A tyrosine, set on a helix beside a methionine and an isoleucine, marked the site studied on this target, a DUF4936 family protein from Massilia (the sequence may be a single domain of it). The binder was a nanobody. All binding outcomes here are predictions drawn from computed models of the complex, and neither they nor the structures were measured.

Target sequence: MFDLYVYYKVRDENADALEMYLRIMQAEVGAATGVYGEIRHRPESKDGLRTWMEIYPGAGEGFEAALKAAVQEAGILPLIEDARHAEVFVEPEPCA

Starting nanobody: QVQLVESGGGLAKPGGSLRLSCVATGTIFPIRSMGWYRQAPGKDRELVAEIKFNQPPKYADSVKGRFTISRDDAKNAVYLQMSDLKSEDTAVYYCNIKTKTLTGRSVDRDDYWGQGTRVTVSS

Numbering runs sequentially along each chain, not by an antibody scheme. The target offered Met20, Tyr21, Arg23, Ile24, Ala27 and Glu28 on one helix, Tyr36 in a loop, and a second stretch from Gln72 to Leu79. The nanobody met them with Pro30 in CDR1, Phe53 and Asn54 in CDR2, and much of CDR3. Each mutant was built on the template, the best design so far, and compared with it.

## Mutant 1

P30S/R32F/Q55N/K100I made the modelled interaction much weaker, and no reliable binding pose emerged. In the template, the binder's Pro30 had rested against the target's Met20, Tyr21 and Ile24, while Lys100 lay along Ile24 and formed a salt bridge with Glu28. Serine offers less nonpolar surface than proline, and isoleucine cannot pair with a carboxylate. Either change could have mattered, but the four mutations were not separated.

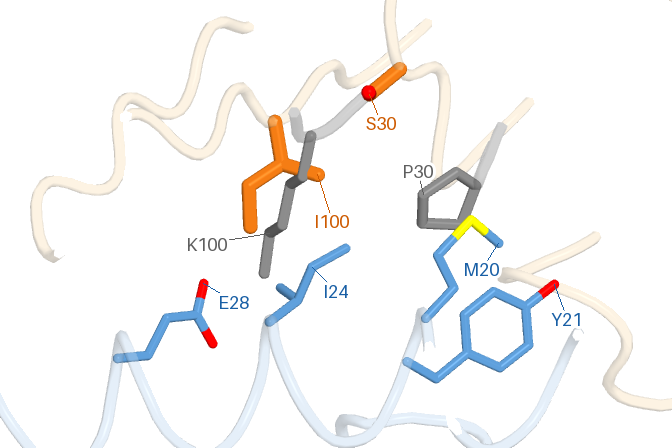
K100I and P30S beside Met20, Tyr21, Ile24 and Glu28, with old side chains gray, new ones orange and target residues blue. Only one of the repeated predictions is pictured each time, with dashes for its possible hydrogen bonds; the discussion ignores those that don't recur across predictions.

## Mutant 2

With F29P/R32Y/T101S/S106P, the predicted interaction weakened sharply and the nanobody's placement became uncertain. The binder's Phe29 had only grazed the target's Met20, and the other replaced residues had no consistent contact, so lost contacts explained little. New prolines in CDR1 and CDR3 may have distorted the loops.

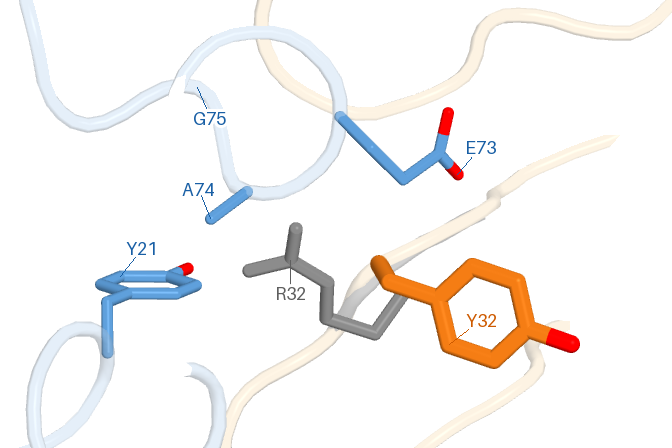
R32Y laid onto the template's pose, near the target's Tyr21, Glu73, Ala74 and Gly75.

## Mutant 3

S106V/V107A, in CDR3, greatly weakened the modelled interaction and left no trustworthy pose. The binder's Ser106 had made no lasting contact, but Val107 had leaned on the target's Ile24, Ala27 and Glu28. Alanine covers less of that helix, which may have been costly in this template.

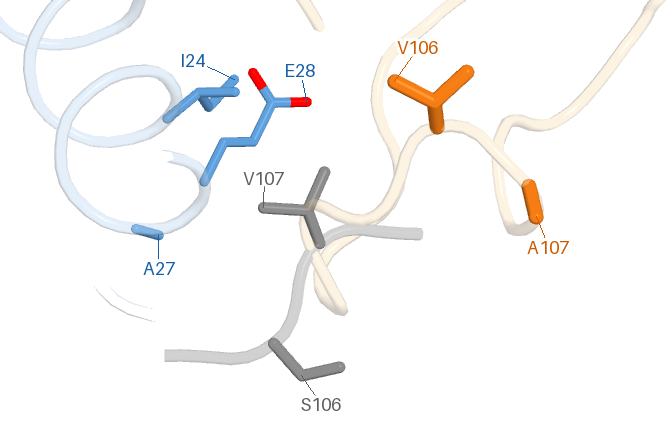
V107A and S106V laid onto the template's pose, with the target's Ile24, Ala27 and Glu28.

## Mutant 4

R32K/V107A also gave a much weaker predicted interaction, again without a dependable pose. The binder's Arg32 had not engaged the target consistently, and lysine preserved its charge. Suspicion fell on the shared V107A and its smaller reach toward the target's helix, although it was never tested alone.

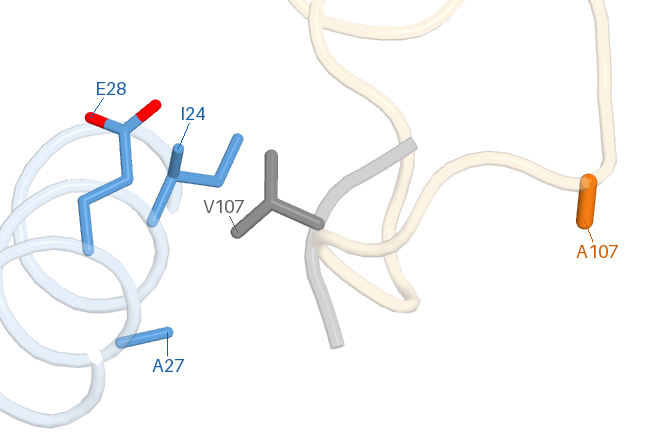
V107A laid onto the template's pose, facing the target's Ile24, Ala27 and Glu28.

## Mutant 5

The modelled interaction weakened with F53W/R105K, and the binding geometry was unresolved. The binder's Phe53 had sat among the target's Tyr21, Gly75 and Leu79, where a larger indole might not fit. Arg105 had lain against the target's Tyr36, and lysine lacks the flat guanidinium group that suits an aromatic face. The starting design remained the template.

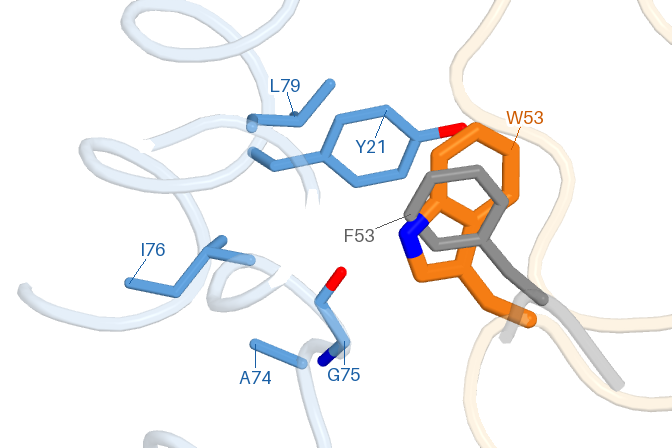
F53W laid onto the template's pose, among the target's Tyr21, Ala74, Gly75, Ile76 and Leu79.

## Mutant 6

P56G/K100Y made the modelled interaction much stronger. At binder position 100, tyrosine gave up the lysine's salt bridge to the target's Glu28, kept the contact with Ile24 and reached Tyr21. The backbone of the binder's Ile31 also gained a hydrogen bond to Tyr21. An aromatic ring plausibly suited this nonpolar patch better than a charged chain. Position 56 had no regular target contact before or after, but glycine could have helped by loosening CDR2. Both mutations entered the template.

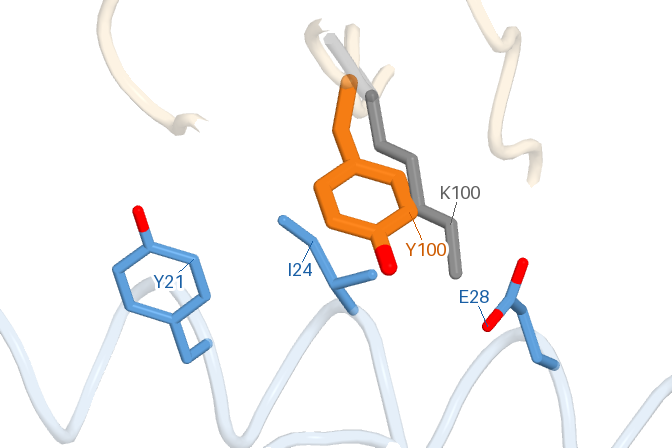
K100Y beside the target's Tyr21, Ile24 and Glu28.

## Mutant 7

A far weaker predicted interaction followed I31V/Y100W. The binder's Trp100 still met the target's Tyr21 and Ile24 and added a hydrogen bond to Glu28, but Val31 lost the backbone hydrogen bond to Tyr21. The binder's Phe53 also left Leu79, and Val107 shifted from Ile24 to Ala27. The bulkier ring or the shorter CDR1 side chain may have changed how the whole nanobody sat.

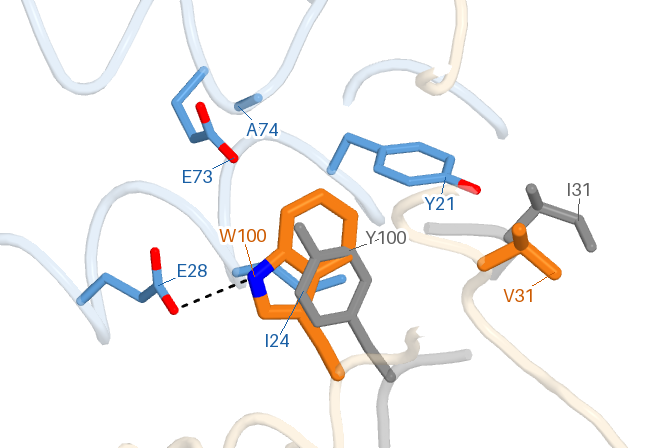
Y100W and I31V with the target's Tyr21, Ile24, Glu28, Glu73 and Ala74.

## Mutant 8

F53R/Q55N, in CDR2, weakened the modelled interaction greatly, and no convincing pose was found. Arginine put a charge where the binder's Phe53 had nestled against the target's Tyr21 and Leu79, probably a poor match for those surfaces. The binder's Gln55 had hydrogen-bonded to the backbone of Glu73, which the shorter asparagine might not reach.

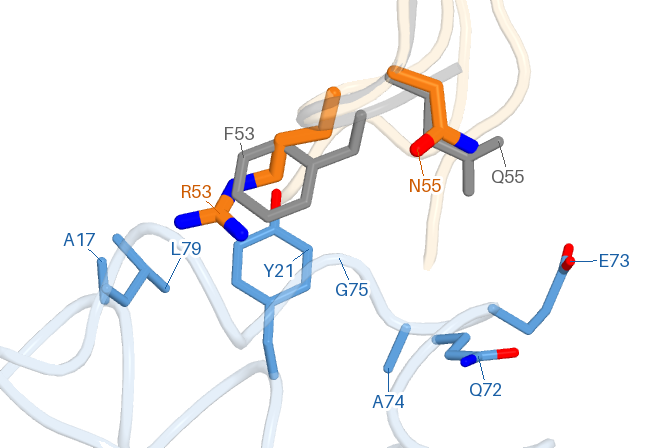
F53R and Q55N laid onto the template's pose, near target residues including Tyr21, Glu73 and Leu79.

## Mutant 9

F29G/D111N strengthened the predicted interaction. The binder's Phe29 had by now been lying against the target's Met20 and Tyr21, and glycine gave up that contact. Position 111 in CDR3 had no persistent contact either way, while Val107 traded the target's Ile24 for Ala27. These contacts did not explain the gain, which may have come from a more flexible CDR1 or the loss of a negative charge. Both mutations were carried forward.

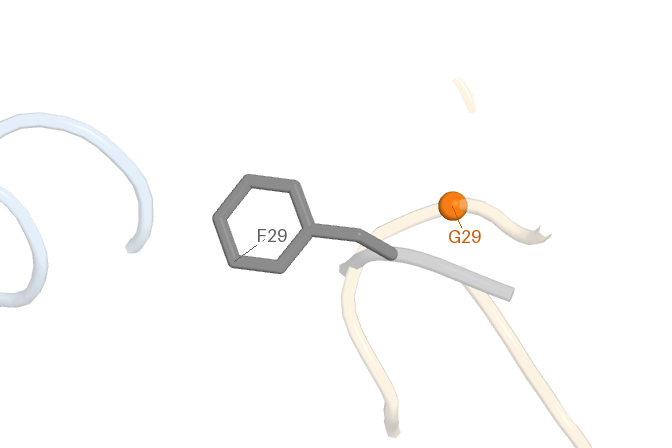
F29G, with the old binder laid onto the new pose and no target residue close enough to draw.

## Mutant 10

Under P30I/F53Y/N54V/R105G, the modelled interaction became far weaker and the pose unreliable. The binder's Asn54 had hydrogen-bonded to the backbone of the target's Gly75 and touched Pro78, and a valine side chain cannot make that bond. Glycine removed the side chain that met the target's Tyr36. The binder's Pro30 and Phe53, both against Tyr21, changed too, so no single cause could be identified.

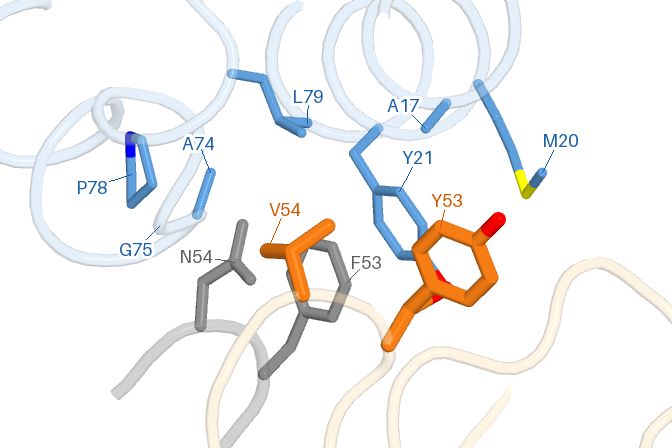
N54V and F53Y near target residues including Tyr21, Gly75, Pro78 and Leu79.

## Mutant 11

K52R/Y100R led to a much weaker modelled interaction. The binder's Arg52 formed a salt bridge with the target's Glu73, which lysine had only brushed, and Arg100 formed one with Glu28. However, position 100 lost Tyr21, and Leu102 lost Ile24 as Val107 regained it. Together with mutant 6, this suggested that covering Tyr21 from position 100 was worth more than pairing with Glu28.

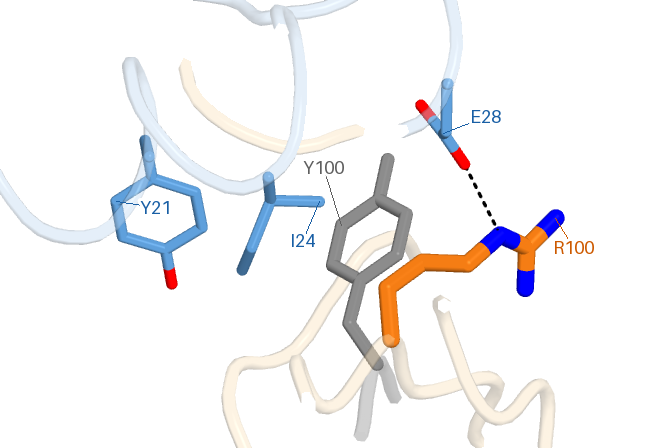
Y100R beside the target's Tyr21, Ile24 and Glu28.

## Mutant 12

The predicted interaction got weaker with I28L/G29S/R32K/S106V. Of the new binder residues, only Lys32 reached the target, lightly touching Glu73. Elsewhere, the binder's Gln55 gained a hydrogen bond to the Glu73 backbone and Val107 regained Ile24. The contacts offered no explanation, though serine may have restricted a CDR1 shape that glycine allowed.

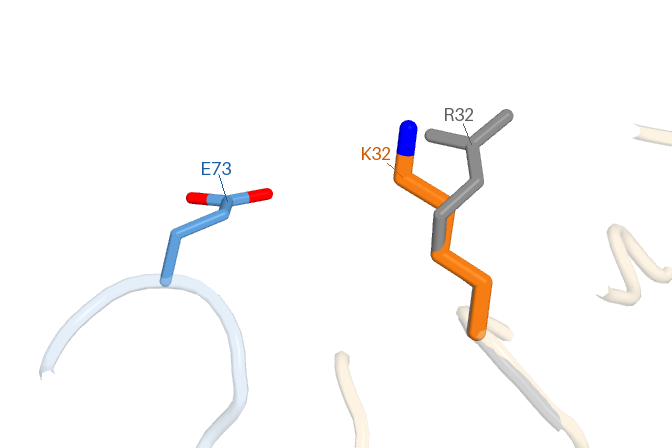
R32K near the target's Glu73.

## Mutant 13

F53I/Y100G/L102I/V107I left the modelled interaction far weaker, with no credible pose. It removed both of the binder's aromatic rings that lay against the target's Tyr21, a likely source of the loss. It also reshaped Leu102, which had covered the target's Arg23 and Ile24, and enlarged Val107 beside Ala27 and Glu28. Those subtler changes could not be judged separately.

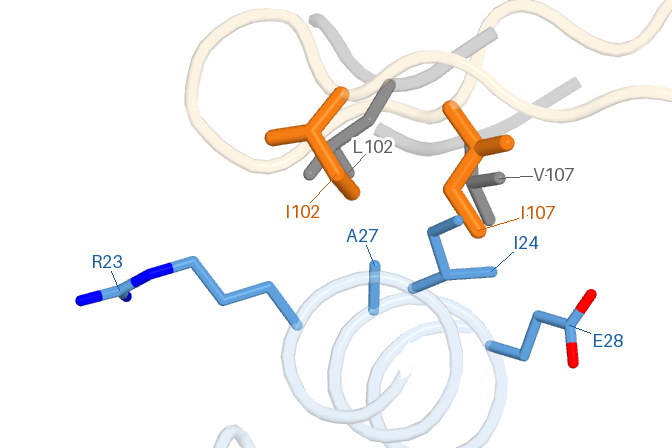
L102I and V107I with the target's Arg23, Ile24, Ala27 and Glu28.

## Mutant 14

P30D/R105W produced a large weakening of the predicted interaction, and the nanobody could not be placed with confidence. Aspartate brought a charge to the binder position facing the target's Met20, Tyr21 and Ile24, where shedding water would probably be costly. Tryptophan could in principle stack on the target's Tyr36 in place of arginine, but nothing showed that it did.

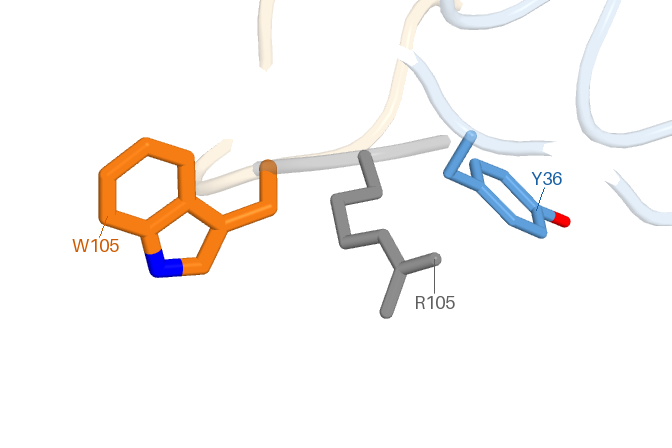
R105W laid onto the template's pose, next to the target's Tyr36.

## Mutant 15

I28L/R32K/S106V/V107A gave a stronger modelled interaction and became the template. The binder's Lys32 formed a salt bridge with the target's Glu73, while Leu28 made no regular contact. Val106 skimmed Ala27, and Ala107 kept only light contact with Ile24, Ala27 and Glu28.

This design differed from mutant 12 only in having Gly29 and Ala107, so one or both accounted for the better outcome. Yet V107A had been part of much weaker predicted interactions in mutants 3 and 4. Its effect seemed to depend on context, perhaps because Tyr100 now supported the contact with that helix.

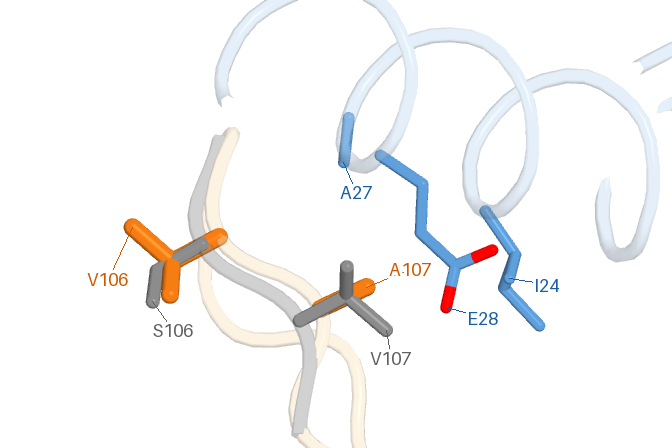
V107A and S106V beside the target's Ile24, Ala27 and Glu28.

## Mutant 16

With F53W/N54S/L102Y/V106D, the modelled interaction became much weaker and no pose could be trusted. Larger rings replaced the binder's Phe53, against the target's Tyr21 and Leu79, and Leu102, against Arg23 and Ile24. Serine shortened the side chain at position 54, which had bonded to the Gly75 backbone, and Asp106 put a charge near Ala27. Crowding, a lost hydrogen bond or charge repulsion from Glu28 could each have contributed.

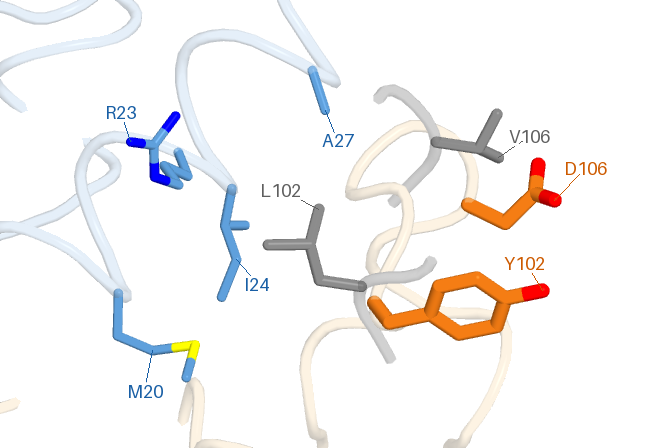
L102Y and V106D laid onto the template's pose, with the target's Met20, Arg23, Ile24 and Ala27.

## The resulting design

Mutant 15 was the best design overall, carrying I28L/F29G/R32K/P56G/K100Y/S106V/V107A/D111N. Its predicted interaction was much stronger than the starting nanobody's, and its interface was modelled with confidence.

Final sequence: QVQLVESGGGLAKPGGSLRLSCVATGTLGPIKSMGWYRQAPGKDRELVAEIKFNQGPKYADSVKGRFTISRDDAKNAVYLQMSDLKSEDTAVYYCNIKTYTLTGRVADRDNYWGQGTRVTVSS

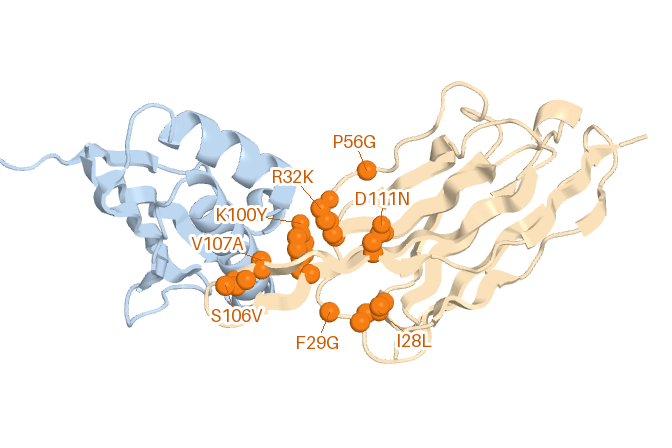
The whole final complex, with the target pale blue, the binder pale orange and side chains that differ from the start as orange spheres.

## What the target wanted

The predictions favored a close, largely nonpolar fit around the target's Tyr21 and Ile24. The binder's Pro30 covered both along with Met20, Tyr100 lay against both, Phe53 spanned Tyr21 and Leu79, and Leu102 met Arg23 and Ile24. Polar side chains ringed this core, with Asn54 and Gln55 bonding to the backbones of the target's Gly75 and Gln72. The binder's Lys32 and Lys52 paired with Glu73, Arg109 paired with Glu28, and Arg105 rested on Tyr36. The Ile31 backbone hydrogen bond to Tyr21 also appeared worth preserving.

The models favored tyrosine at binder position 100 and glycine at 29, and accepted alanine at 107 only in the later template. They argued against charges at 30, 53 or 100, tryptophan at 53 or 100, and salt bridges gained at the expense of covering Tyr21. Every mutant that replaced Pro30, Phe53, Asn54, Leu102 or Arg105 had a weaker predicted interaction. Because mutations always came in groups, these preferences remained inferences, and actual binding is unknown.